Researcher: The target is the probable septum site-determining protein MinC from Peptostreptococcaceae, and the binder is a nanobody.

Target sequence: MSADNETVELKSHNSNFILNIFTDDYKKAIDNIKQKFEKDSLLKDINVINSINAEYLGITDIQMIKDFLKKELNIDYKEKKIIKKNTKEPKKEILKEKIPKVVKADILEDDNYKTKIIKSPLRSGASVSYDGNILVIGDVNAGAELIASGSIIVLGVLRGFANAGAKGDKNAMVIANKIVATQLRIAEFIAIPPKDDKKSYSGVQMALIKEKEIEIQQIN

Starting design: EVQLLESGGGEVQPGGSLRLSCAASGFTFDGLAMSWYRQAPGKQREWVSVIMSLDYTNYAESVKGRFTISRDNAKNTLYLQMSSLRAEDTAVYYCAKNDEPIFDKSDDAVDYWGQGTLVTVKP

How does the nanobody sit?

Modeller: All structures and effects here are computed predictions rather than measurements, and real binding may differ. Numbering is sequential along each chain, not an antibody scheme.

In the binder's CDR2 loop, Met52 lies along the target's Ser127–Ser129 strand, and Ser53 makes a backbone hydrogen bond to target Ser129. Binder Leu54 nestles among target Tyr130, Asp131, Ile147, Ala148, Ser149 and Lys167. Binder Tyr56 hydrogen-bonds to target Glu145 and rests on Ile147.

In CDR3, Ile102 meets target Ile118 and Val128, and Asp104 touches target Ala126. Binder Phe103 and Lys105 pair backbones with target Ser127 and Gly125, respectively, while Asp107 forms a salt bridge with target Arg123.

Researcher: What does the binder swap Leu54→Phe do?

Modeller: It is expected to reduce affinity. Leucine fits between target Tyr130 and Ile147, whereas the variant has no reliable placement. Both side chains are hydrophobic, so the ring's size or shape may be the problem.

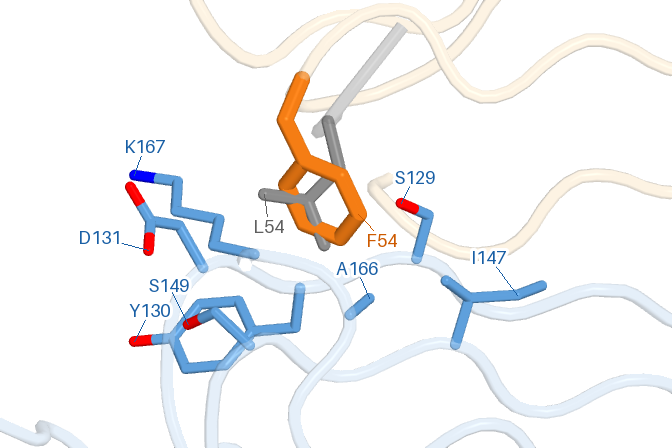
Leu54→Phe near target Tyr130, Ile147 and Lys167, with the old side chain gray, the new one orange and target residues blue. Dashes in these pictures mark polar contacts in a single prediction; the description keeps to bonds found in a majority of the models.

Researcher: What about Ser53→Asp, Leu54→Phe, Tyr56→His and Phe103→Ala together?

Modeller: Expected affinity falls sharply, and no clear binding mode remains. Besides repeating the ring at 54, this step puts an acid near target Asp131 and replaces the tyrosine that reaches Glu145. Any of these could contribute, as could losing the binder's Phe103 ring.

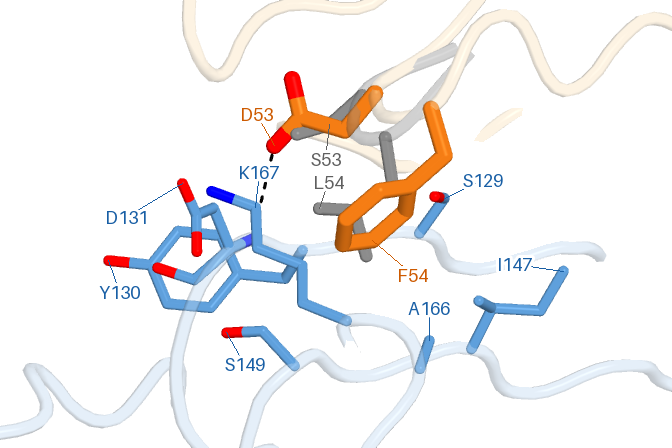
Leu54→Phe and Ser53→Asp near target Ser129, Tyr130 and Asp131.

Researcher: And Met52→Gly, Ser53→Asp, Leu54→Arg and Ser106→Glu?

Modeller: These are expected to reduce affinity greatly. Glycine removes the side chain covering the target strand, and charges arrive at two closely fitted positions. Binder Ser106 only grazes target Ser124, so CDR2 seems the likelier cause, though the variant cannot be placed with confidence.

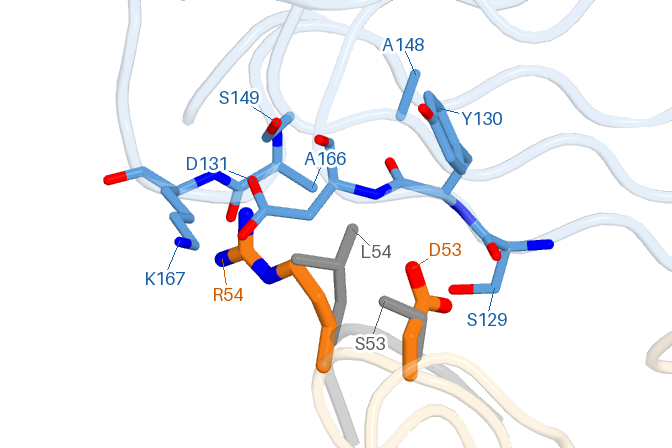
Leu54→Arg and Ser53→Asp laid onto the earlier pose, near target Ser129, Asp131 and Lys167.

Researcher: How does Tyr56→Phe with Asp104→Ile fare?

Modeller: Reduced affinity is expected. Phenylalanine lacks the hydroxyl that bonds to target Glu145, while isoleucine puts a branched hydrophobe where aspartate touches target Ala126. The new arrangement is uncertain, and either swap could be responsible.

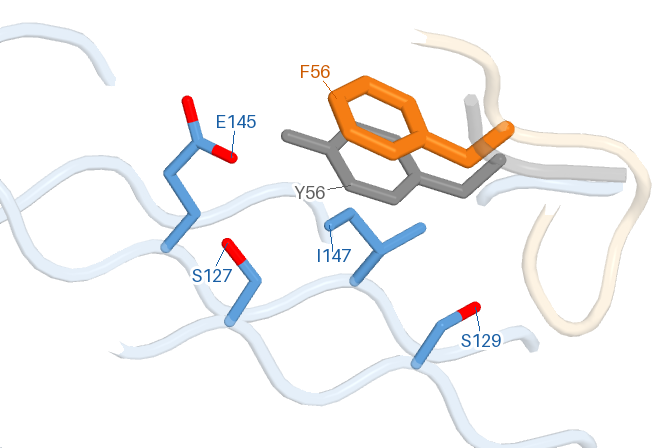
Tyr56→Phe beside target Glu145 and Ile147.

Researcher: Suppose CDR3 takes Pro101→Tyr, Ile102→Thr, Phe103→Leu and Lys105→Thr.

Modeller: That is expected to reduce affinity severely, leaving no dependable pose. Threonine at 102 offers less nonpolar surface to target Ile118 and Val128, and tyrosine adds bulk where proline only brushes target Lys116 and Val128. The backbone bonds at binder 103 and 105 remain chemically possible, but the loop may no longer present them.

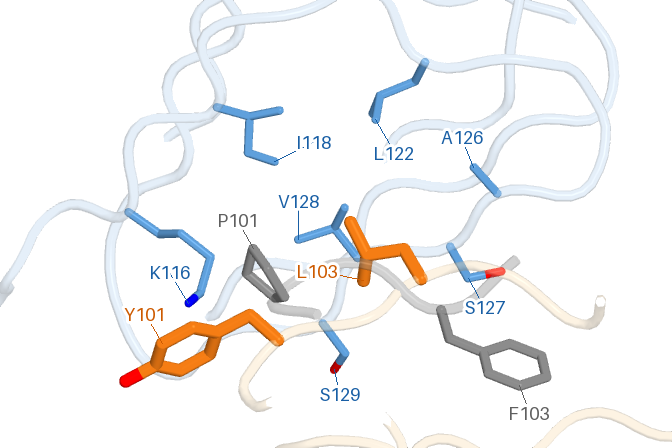
Phe103→Leu and Pro101→Tyr laid onto the earlier pose, near target Lys116, Ser127 and Val128.

Researcher: What follows from Met52→Glu, Ser53→Phe, Leu54→Arg and Lys105→Thr?

Modeller: A large reduction in affinity is predicted. Two hydrophobic side chains that lie against the target become charged, and a ring replaces the small residue beside target Ser129. Crowding, or repulsion between the arginine and target Lys167, is plausible, but there is no trustworthy structure to show it.

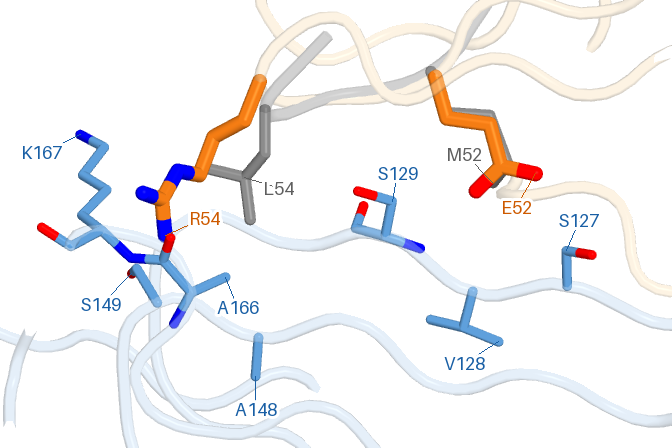
Leu54→Arg and Met52→Glu laid onto the earlier pose, near target Ser127, Ser129 and Lys167.

Researcher: And Ser53→Ala, Tyr56→Phe, Ile102→Leu and Asp107→Leu?

Modeller: This step is expected to reduce affinity. It removes the groups that bond to target Glu145 and Arg123, and reshapes the side chain facing Ile118. The polar losses may matter, but the pose is unresolved and no swap can be singled out.

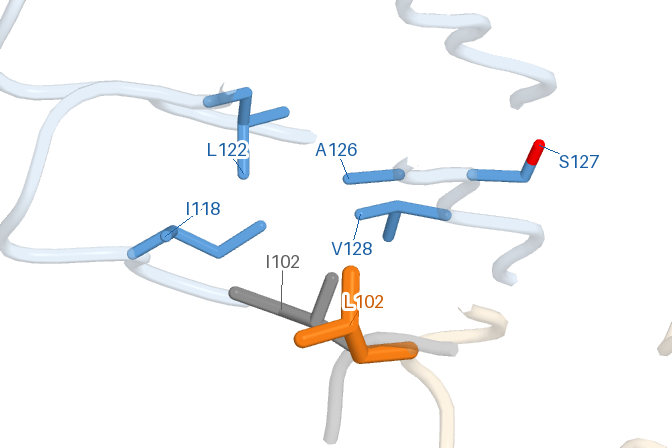
Ile102→Leu near target Ile118, Leu122 and Val128.

Researcher: What about Ser53→Ala with Pro101→Val?

Modeller: The pair is expected to enhance affinity. Alanine keeps the contact and hydrogen bond with target Ser129, since a backbone bond needs no serine hydroxyl. Valine settles against target Lys116, which proline only skims. That closer fit may explain the gain, although neither swap is tested alone. Both carry forward into the best design so far.

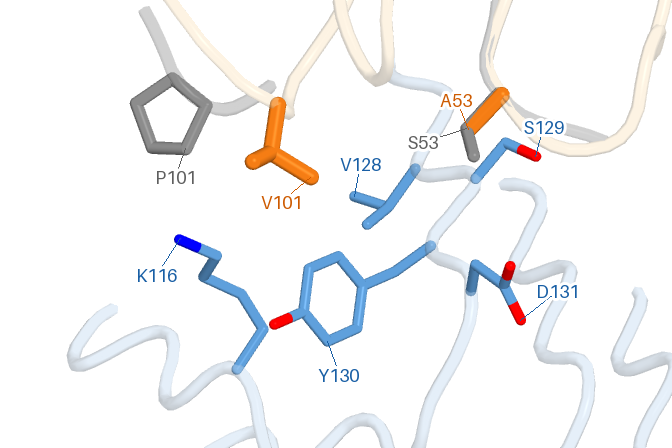
Ser53→Ala and Pro101→Val near target Lys116, Val128 and Ser129.

Researcher: From there, what do Met52→Leu, Leu54→Glu, Tyr56→Asp and Phe103→Pro do?

Modeller: They are expected to reduce affinity heavily, with no convincing placement. The new acids replace residues touching target Asp131 and Glu145, so repulsion is likely. Proline also lacks a backbone NH and could disrupt the pairing with target Ser127.

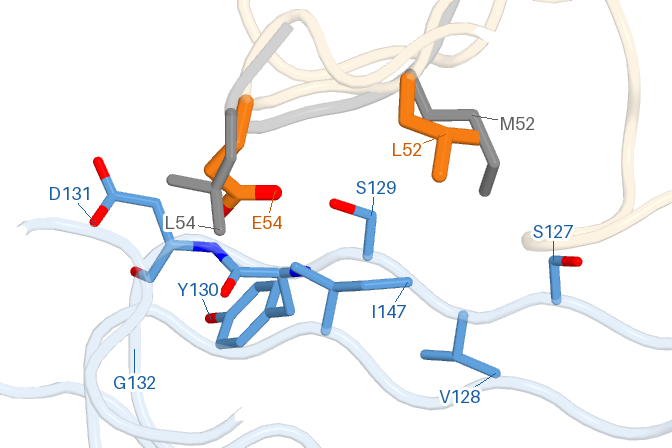
Leu54→Glu and Met52→Leu laid onto the earlier pose, near target Ser129, Asp131 and Ile147.

Researcher: And Ala53→Ser with Tyr56→Phe?

Modeller: Predicted affinity is reduced. Serine makes the same contacts with target Ser129 as alanine. Phenylalanine still rests on target Ile147 but loses the hydrogen bond to Glu145. That suggests the tyrosine hydroxyl matters, though the return to serine may share the cost.

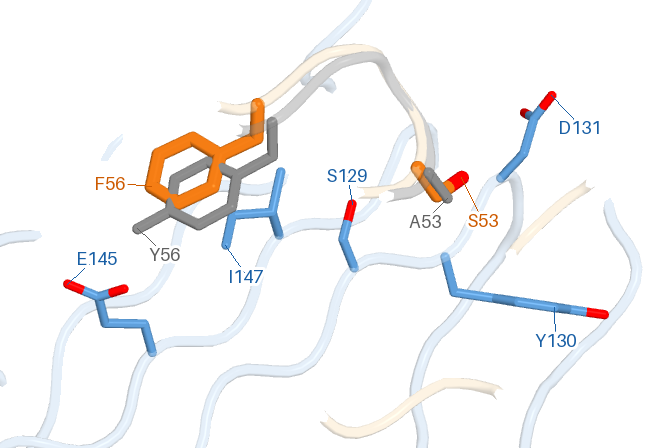
Tyr56→Phe and Ala53→Ser near target Ser129, Glu145 and Ile147.

Researcher: How about Met52→Leu, Leu54→Gly, Val101→Tyr and Phe103→Leu?

Modeller: A steep reduction in affinity is expected, and the binder's position becomes unclear. Glycine would vacate the space between target Tyr130 and Ile147, while tyrosine may be too large for valine's place against target Lys116. The four effects cannot be separated.

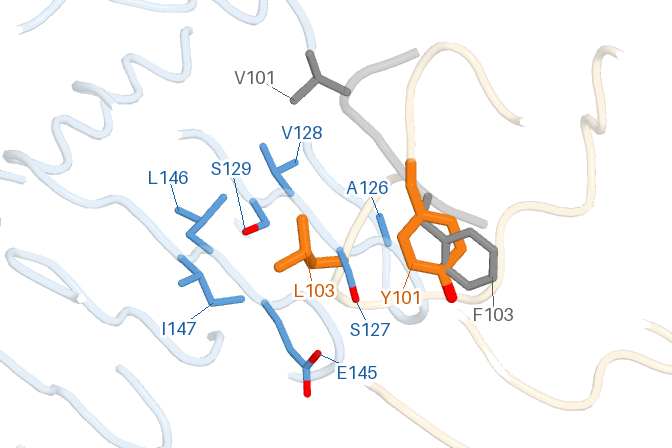
Phe103→Leu and Val101→Tyr laid onto the earlier pose, near target Ala126, Ser127 and Val128.

Researcher: What does Asn58→Lys do?

Modeller: It is expected to enhance affinity. Asparagine hardly reaches target Glu145, whereas the longer, positive lysine forms a salt bridge with it and a hydrogen bond to target Ser127. As the only swap, it earns the credit, probably through those bonds. Lys58 joins the best design so far.

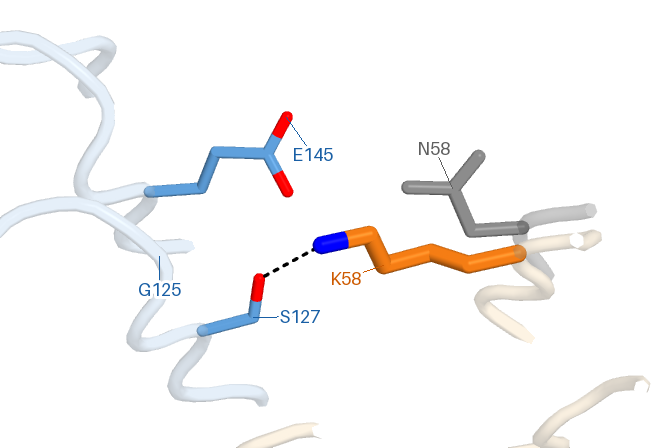
Asn58→Lys beside target Ser127 and Glu145.

Researcher: And Ala53→Ser, Tyr56→Arg, Val101→Pro and Ala109→Pro?

Modeller: Affinity is expected to drop a long way, and no firm pose emerges. This undoes the earlier favorable pair and removes the ring lying on target Ile147. Arginine might seem suited to target Glu145, but it does not rescue this combination. Binder Ala109 has no lasting target contact, though proline could alter the loop.

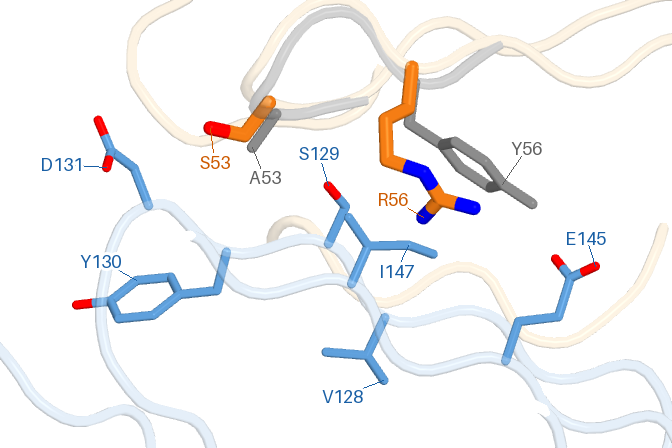
Tyr56→Arg and Ala53→Ser laid onto the earlier pose, near target Ser129, Glu145 and Ile147.

Researcher: What about Phe29→Leu with Glu100→Asp?

Modeller: Expected affinity is essentially unchanged. Neither position, in CDR1 and CDR3 respectively, holds a steady target contact before or after. Neither swap is kept from this step.

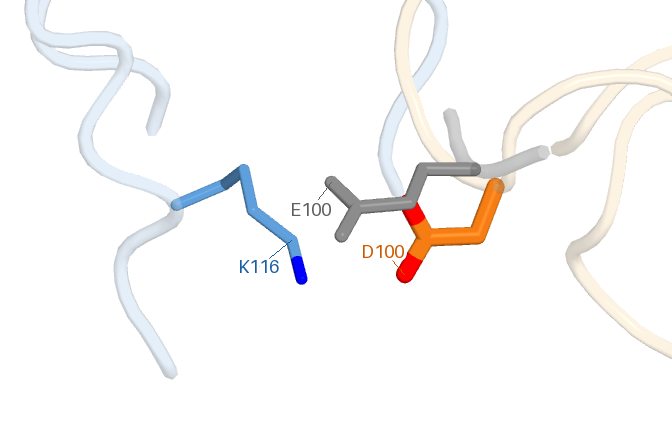
Glu100→Asp near target Lys116.

Researcher: And Thr57→Ile?

Modeller: It is expected to leave affinity about the same. Although it lies between binder Tyr56 and Lys58, neither threonine nor isoleucine engages the target. The best design so far stands.

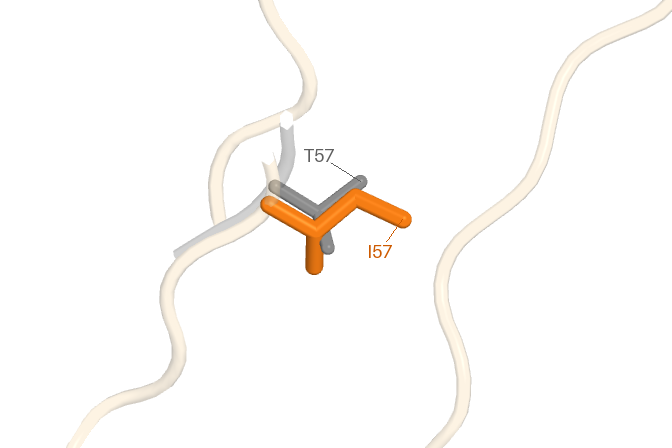
Thr57→Ile, with no target residue close enough to draw.

Researcher: What happens with Ala109→Phe?

Modeller: No appreciable change in affinity is predicted. Unlike alanine, the ring just reaches target Arg123, apparently too lightly to matter. The step is not adopted.

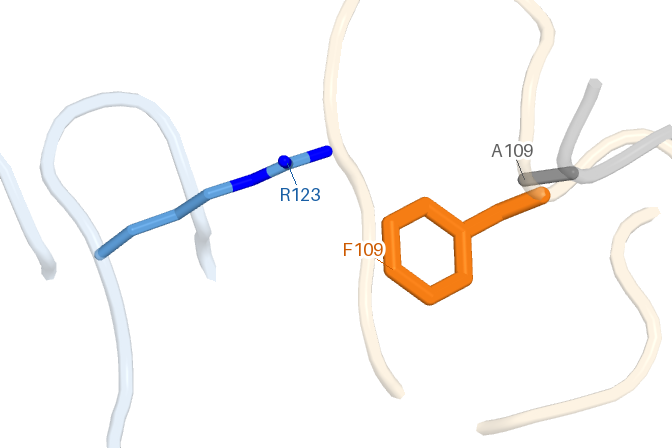
Ala109→Phe near target Arg123.

Researcher: And Thr57→Ile, Glu100→Asp, Ala109→Phe and Asp111→Gly together?

Modeller: This combination is expected to enhance affinity, and all four are kept. Binder Asp100 now forms a salt bridge with target Lys116, while the other three make no stable target contact. Yet Asp100 shows no such bridge or gain alongside Phe29→Leu, so context appears to matter. Glycine at 111 might let CDR3 adjust, but it is never tested alone, and the contacts do not reveal why the bridge appears.

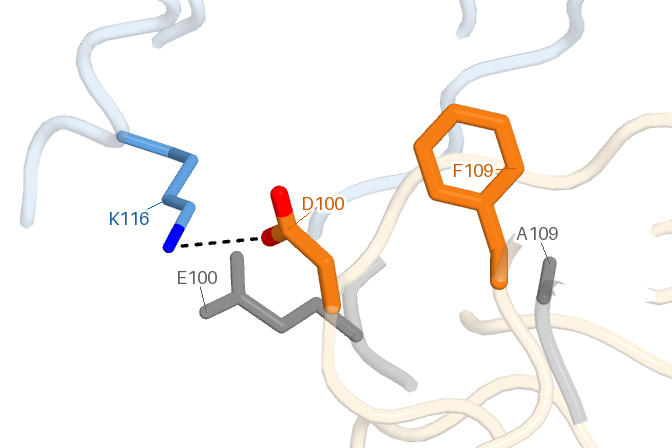
Glu100→Asp and Ala109→Phe, with target Lys116.

Researcher: Which design is best overall?

Modeller: The one carrying Ser53→Ala, Thr57→Ile, Asn58→Lys, Glu100→Asp, Pro101→Val, Ala109→Phe and Asp111→Gly. Together these are expected to enhance affinity greatly over the start, with moderate confidence in the modelled interface.

Its sequence: EVQLLESGGGEVQPGGSLRLSCAASGFTFDGLAMSWYRQAPGKQREWVSVIMALDYIKYAESVKGRFTISRDNAKNTLYLQMSSLRAEDTAVYYCAKNDDVIFDKSDDFVGYWGQGTLVTVKP

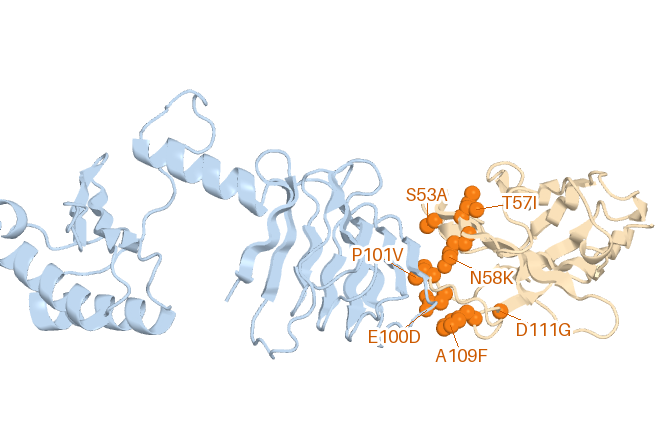
The final complex, with the target pale blue, the binder pale orange and side chains that differ from the start as orange spheres.

Researcher: So what does this target want from a binder?

Modeller: The predictions favor gripping the target's Ser127–Ser129 strand through backbone bonds from binder 53 and 103, with small alanine at 53 and phenylalanine retained at 103. Around these they favor aliphatic side chains: Met52 along the strand, Leu54 between target Tyr130 and Ile147, Val101 against target Lys116, Val128 and Tyr130, and Ile102 on target Ile118 and Val128.

They also favor partners for the target's charges: the binder's Tyr56 hydroxyl and Lys58 for Glu145 and, in a suitable loop context, Asp100 for Lys116.

They disfavor phenylalanine at 54, and combinations that put charges at 52 to 54, glycine at 52 or 54, or tyrosine at 101, or that replace Tyr56, Ile102 or Phe103. Only the preferences for leucine over phenylalanine at 54 and lysine over asparagine at 58 rest on single swaps; the others are inferred from grouped changes.